Researcher: What is the target, and where does the binder sit?

Modeller: It is a DNA-binding helix-turn-helix protein from Bifidobacteriaceae. A three-helix minibinder lies against helices and loops toward its C-terminal end. All structures and outcomes here are computed, and none has been checked by experiment.

Researcher: The target sequence is MTGHTLTLGKRIRKLMTEQGRTQKQIAELVDITEATMSRYVNDERMPSADILADIATALHTNSDALLGRTRDTNLSLPEAVTLVARNASYLTNEQKRAVITALLGIEHQQAEQEEGSKHEP

The starting binder is SSEAEKIKLLMFRERPKIKQIAEKNPAIKEIEKELEELEEEEEEEEEESEEEREEKYEKIFKKLLKEFAKALAAQ

This is the structural model for those sequences.
Amino acid sequence: MTGHTLTLGKRIRKLMTEQGRTQKQIAELVDITEATMSRYVNDERMPSADILADIATALHTNSDALLGRTRDTNLSLPEAVTLVARNASYLTNEQKRAVITALLGIEHQQAEQEEGSKHEP
Amino acid sequence: SSEAEKIKLLMFRERPKIKQIAEKNPAIKEIEKELEELEEEEEEEEEESEEEREEKYEKIFKKLLKEFAKALAAQ
């Protein structure tokens, strides 16, 4: 089996490279050690479903995409905008703010600088 | 849920095109300024109810979707 079946670790690494982010940055967002993150990136261990979802969220994707199960990749941008507009009443306020940030071209991954706690035991 | 995550994935994938449209469209730039003004008002006037704040964001959200849809149709 070869070709288009990237591993989980390779998909994570590809997204990090495309986004200009490091394993340390992602590990911090997901609240795991860099060593643990390295194990996932090198396919030495499969993360739990919860950790996979957190990694997917940190990388602006979903668990299915990381596992290579992308069913939603055929939507074009005009279709997505139309879909969001037609379903706006079902979105939470948080989701609407995320869409606003995305459409204005603001990368809203900014952590609150220097004042917010980034780790919680 | 999964619908919101699919939309986030698509928007991140199409981010270069989104940024190009946003930067070149005066109406979208005006909406960005409206958002900035709204966020400044929140810092100064913390007396607004959560419902009033949500309504203001809702208006920006709908305006932005409408202008983006128009910009995409014009291409």

Each step edits the template, the best design so far. Edited residues are the binder's, and the partners they touch are the target's. What does F68->Y do, where the helix 3 phenylalanine rests on L103?

Modeller: Predicted affinity increases, and this becomes the template. Tyrosine keeps that packing and adds a hydrogen bond to the L103 backbone, probably anchoring the ring.

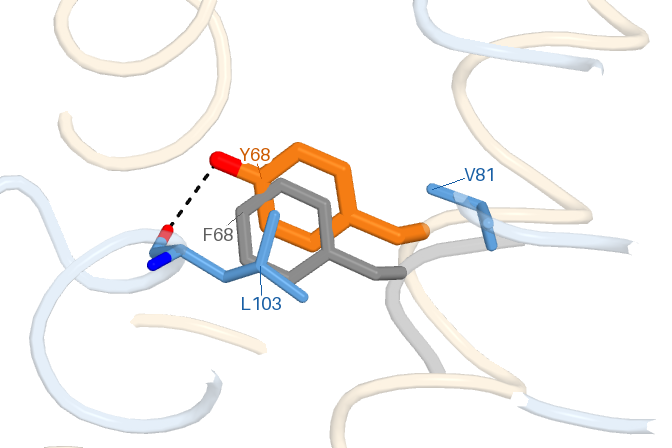
F68->Y near target V81 and L103, with the old side chain gray, the new one orange and target residues blue. Each close-up shows one of several predicted models, with close polar atoms joined by dashes; the discussion ignores those that don't recur across predictions.

Researcher: What about R15->Q + I18->T + L72->I? In helix 1, R15 pairs with E107 and I18 touches L77 and L103; in helix 3, L72 meets L77, P78 and V81.

Modeller: It comes out behind in the prediction. No reliable pose emerges, so lost charge pairing and hydrophobic surface are only possible causes.

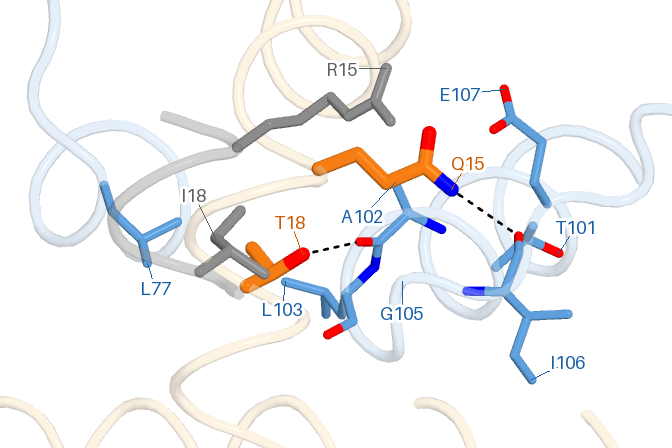
I18->T and R15->Q near target L77, L103 and E107.

Researcher: And M11->V + F61->V? M11 in helix 1 touches A102 and L103, while F61 in helix 3 spans V84, A88, K96, V99 and I100.

Modeller: Predicted affinity decreases sharply, and the binder cannot be placed with confidence. Short valines may leave this hydrophobic surface uncovered, though neither edit is isolated.

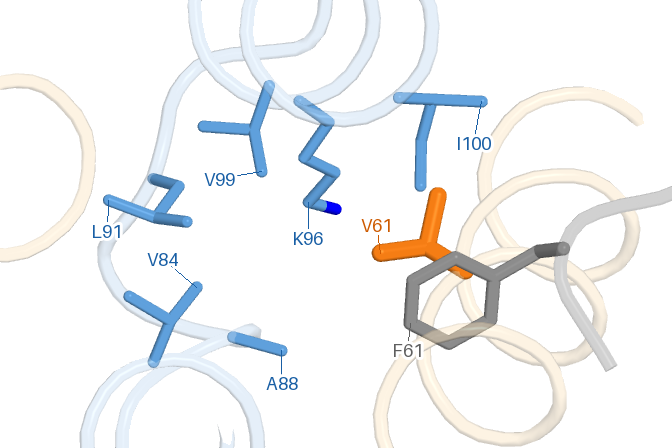
F61->V among target V84, A88, K96, V99 and I100.

Researcher: E14 in helix 1 has no consistent partner. What follows from E14->N?

Modeller: The design comes out ahead in the prediction, and the edit stays. Asparagine lies against L77 and hydrogen-bonds to its backbone. Removing a negative charge beside that leucine may be part of the benefit.

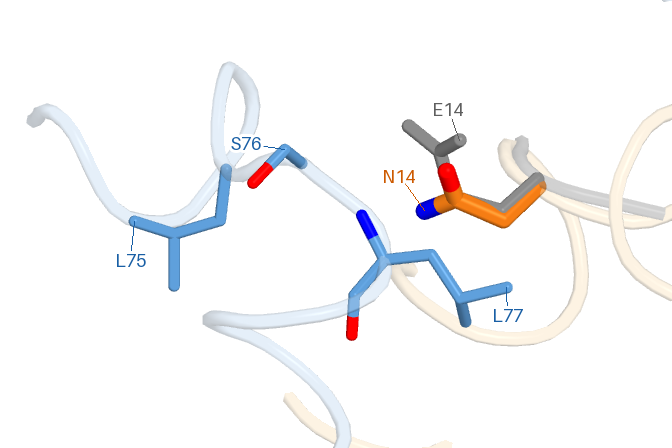
E14->N beside target L75, S76 and L77.

Researcher: How does F12->Y fare, with this helix 1 ring now modelled against target H60?

Modeller: Predicted affinity is about level, so the template stands. Tyrosine finds no lasting contact, suggesting the old one matters little.

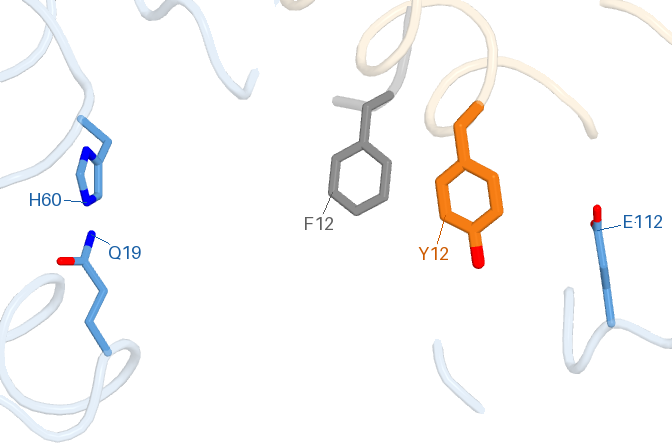
F12->Y with target Q19, H60 and E112.

Researcher: Take L10->I + M11->L + K19->R, all in helix 1. L10 touches L75 and A80, M11 touches A102 and L103, and K19 grazes G105.

Modeller: Predicted affinity increases, and all three carry forward. I10 adds T73, L11 adds V99, and R19 hydrogen-bonds to H108, while binder R13 gains a bond to T73. A closer hydrophobic fit could explain it, but the credit belongs to the set.

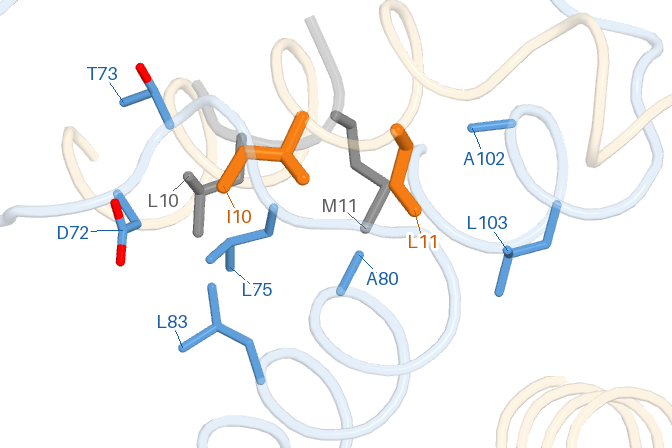
L10->I and M11->L near target T73, L75, A80, A102 and L103.

Researcher: And K6->R + F61->L? K6 in helix 1 brushes T70, and F61 still covers its patch around V84 and I100.

Modeller: This pair comes out ahead in the prediction and joins the template. R6 lies along R71 and T73 and bonds to the D72 backbone, despite R71's like charge. L61 keeps only V84 and I100. Binder E39 and E54 gain salt bridges to R97 and K96, while binder E58 loses its own. The new polar contacts may outweigh the reduced packing.

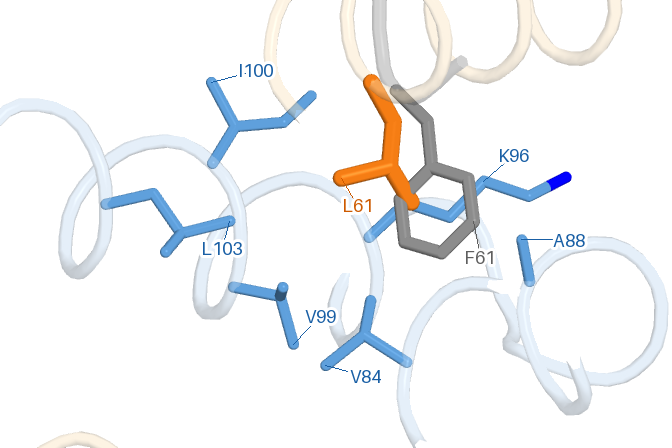
F61->L near target V84, A88, K96 and I100.

Researcher: What of E3->A + A4->L, early in helix 1? E3 skims L83 and N87, and A4 sits against Q95.

Modeller: Predicted affinity decreases. A3 hardly reaches N87, L4 still meets only Q95, and binder R6, L9 and I10 lose packing at R71 or T73. Perhaps the helix shifts away from that loop.

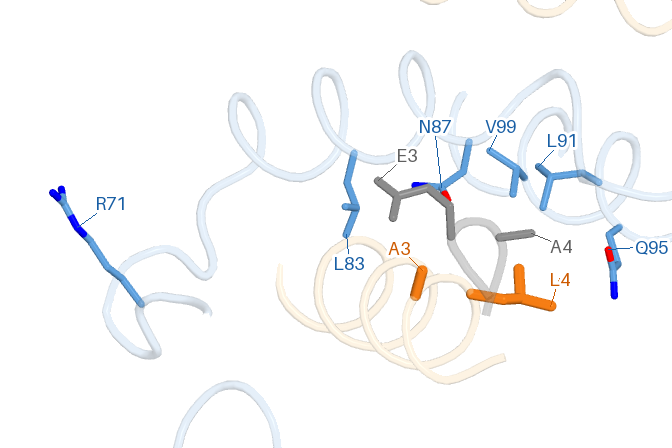
A4->L and E3->A near target L83, N87 and Q95.

Researcher: E58 in helix 3 now only brushes K96. Does E58->S matter?

Modeller: The prediction is essentially unchanged, and the edit is not kept. Serine hydrogen-bonds to K96, but such a bond may merely replace one to water.

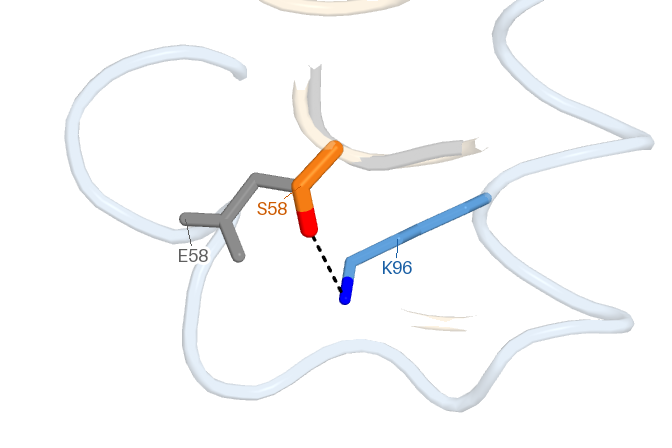
E58->S beside target K96.

Researcher: What happens with A4->Q + R6->K, given A4 on Q95 and R6 along R71, D72 and T73?

Modeller: It falls behind in the prediction. Q4 still touches Q95, and K6 trades arginine's packing and backbone bond for a salt bridge to D72. Arginine's broad, flat end may suit this loop better, although enlarging position 4 could also cost something.

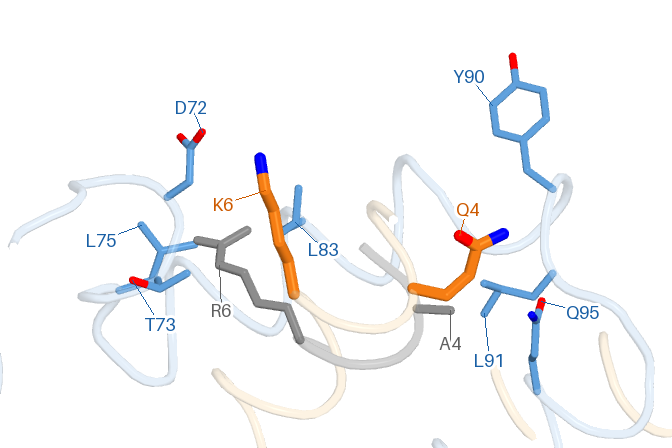
R6->K and A4->Q near target D72, T73 and Q95.

Researcher: And R13->L + N14->R in helix 1? R13 hydrogen-bonds to T73 and N74, and N14 to the backbone of L75 and L77.

Modeller: Predicted affinity holds roughly steady, leaving the template in place. L13 rests on T73. R14 bonds to N74 and the L75 backbone, touches L77 and forms a salt bridge with target E18, possibly offsetting the bonds lost at position 13.

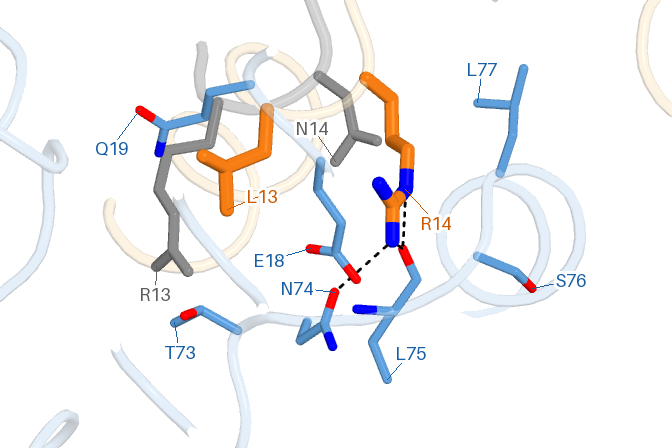
N14->R and R13->L near target E18, T73, N74, L75 and L77.

Researcher: Consider R6->E + I28->S + E32->A. R6 holds the loop at R71; in helix 2, I28 grazes L104 and E32 touches L104 and I106.

Modeller: Predicted affinity decreases. E6 bonds to T70 and keeps T73 but loses the D72 backbone, S28 still grazes L104, and A32 gives up I106. An acid near D72 may be unfavorable, but the edits cannot be separated.

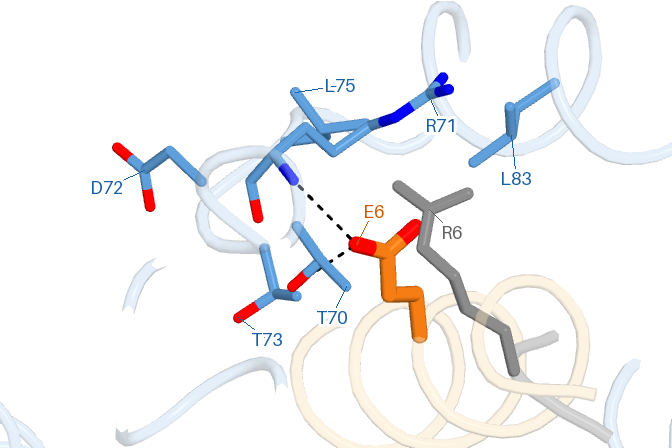
R6->E near target T70, R71, D72 and T73.

Researcher: What about E23->S, at a helix 1 position with no regular partner?

Modeller: It roughly ties in the prediction and is not adopted. Serine also makes no stable contact, as expected away from the interface.

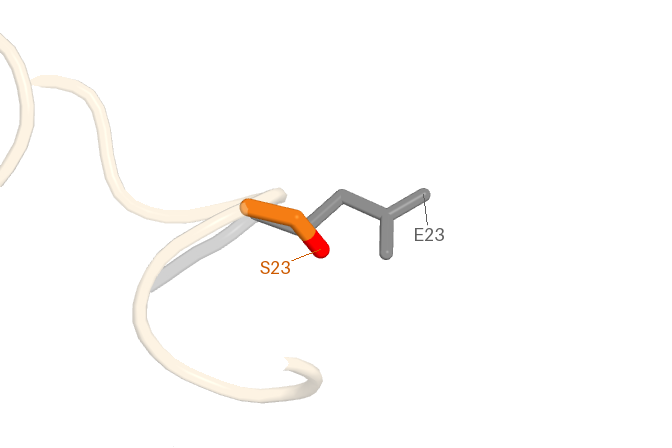
E23->S, with no target residue near enough to draw.

Researcher: And L11->Q + I21->M + E32->A? L11 sits on V99, A102 and L103, I21 in helix 1 skims L77, and E32 meets L104 and I106.

Modeller: That comes out far behind in the prediction. Neither Q11 nor M21 holds a contact, A32 keeps only L104, and helix 1 loses packing at R71 and T73. A polar amide facing a hydrophobic patch is a plausible cause, though not an isolated one.

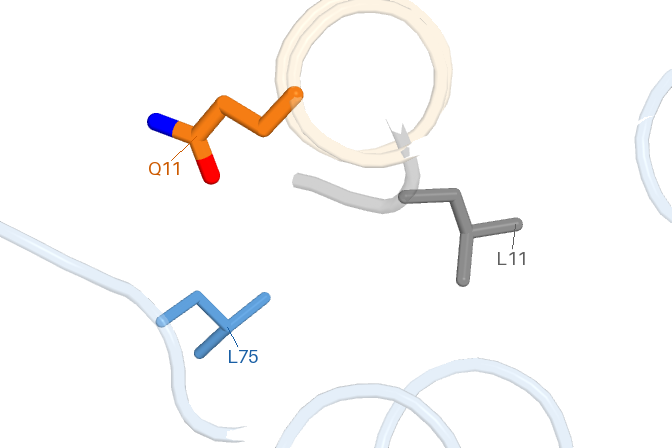
L11->Q with target L75.

Researcher: How about R13->N + N14->I + P16->E? The first two bond to the stretch from T73 to L77, while nearby P16 has no steady partner.

Modeller: Predicted affinity hardly moves, so the template remains. N13 keeps a bond to the T73 backbone, I14 rests on L77, and E16 stays free. Position 14's hydrogen bonds seem replaceable, so losing glutamate may be what matters there.

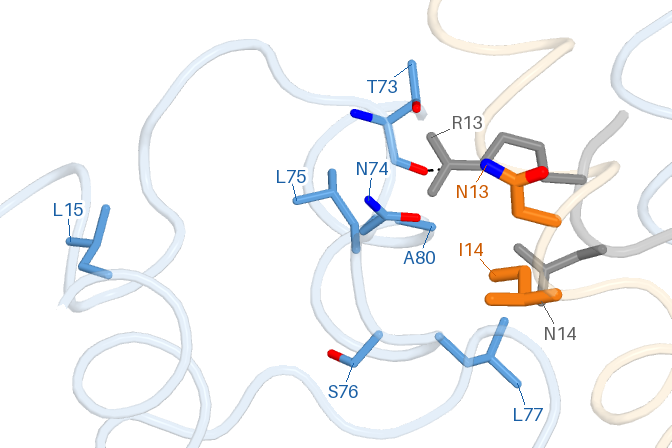
R13->N and N14->I near target T73, N74, L75 and L77.

Researcher: What does F12->Y do on this template, where F12 just brushes E107?

Modeller: It comes out about even in the prediction and is left aside. Tyrosine's hydroxyl apparently finds no partner.

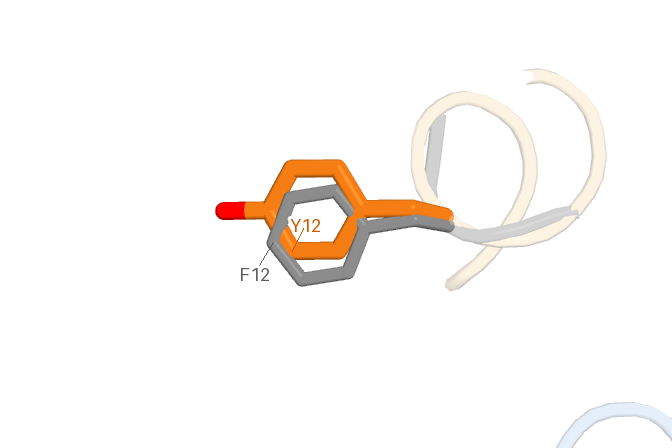
F12->Y, with no target residue close enough to show.

Researcher: And F12->K, replacing that same ring near E107 with a charge?

Modeller: Predicted affinity stays similar, and F12 is retained. Lysine makes no persistent contact, although binder R15 pairs with E107. Position 12 appears peripheral.

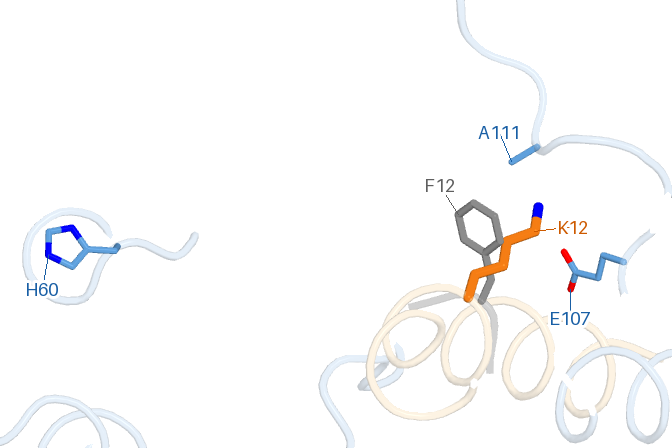
F12->K with target H60, E107 and A111.

Researcher: What about R13->Q + L64->F? R13 bonds to T73 and N74, and L64 in helix 3 nestles against I100, L103 and L104.

Modeller: There is a large decrease in predicted affinity. Q13 scarcely reaches the loop, F64 loses L103, and binder Y57 slips off N93 and K96. Since other replacements of R13 are tolerated in combination, I suspect the rigid ring fits poorly, but either edit could contribute.

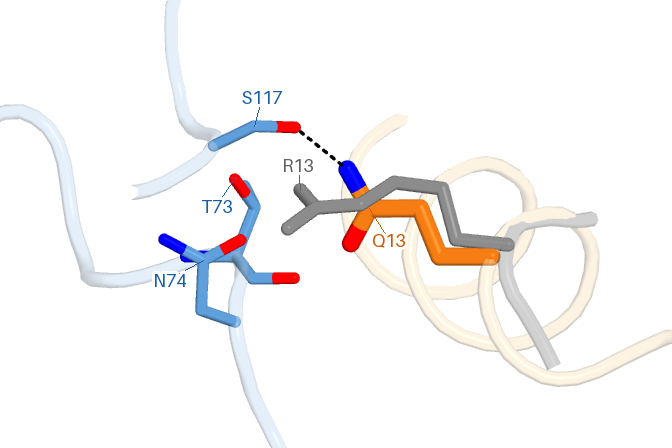
R13->Q near target T73 and N74.

Researcher: And I18->T alone, where isoleucine touches L77 and L103?

Modeller: The design lands far behind in the prediction. Threonine keeps L77 but loses L103, and binder L11 loses V99. A smaller, polar side chain probably cannot bridge the two target leucines.

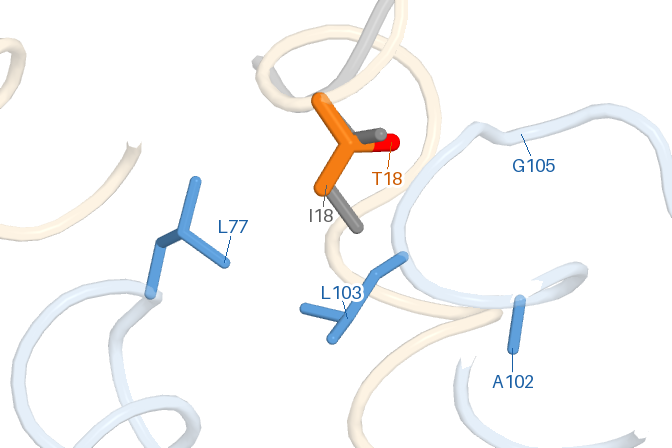
I18->T near target L77 and L103.

Researcher: Which design is best overall?

Modeller: The one carrying K6->R + L10->I + M11->L + E14->N + K19->R + F61->L + F68->Y. It comes out far ahead of the start in the prediction, with a confidently modelled interface. Its sequence is SSEAERIKLILFRNRPKIRQIAEKNPAIKEIEKELEELEEEEEEEEEESEEEREEKYEKILKKLLKEYAKALAAQ

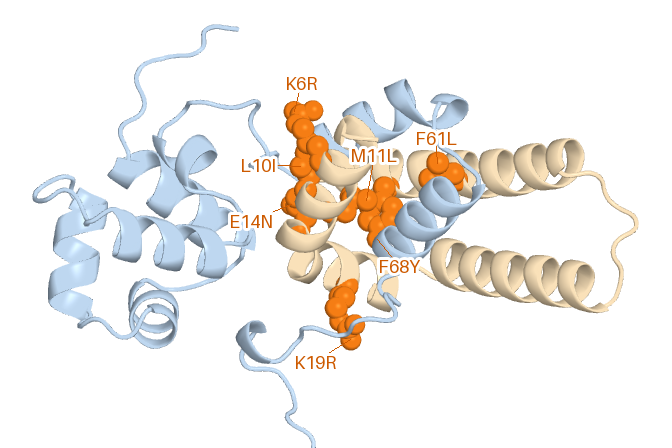
The final complex, with the target pale blue, the binder pale orange and side chains that differ from the start as orange spheres.

Researcher: So what does this target want from a binder?

Modeller: The predictions favor leucine or isoleucine at binder positions 10, 11, 18, 61 and 64, covering target L75, L77, V84, V99, I100, L103 and L104. Single edits support I18, a tyrosine at 68 reaching the L103 backbone, and asparagine over glutamate at 14. Combined edits suggest arginine at 6 against the loop and a small residue at 4. Positions 12, 23 and 58 tolerate the changes tried. The predictions argue against threonine at 18 and, less certainly because other edits accompany them, valine or glutamine at 11, valine at 61 and phenylalanine at 64.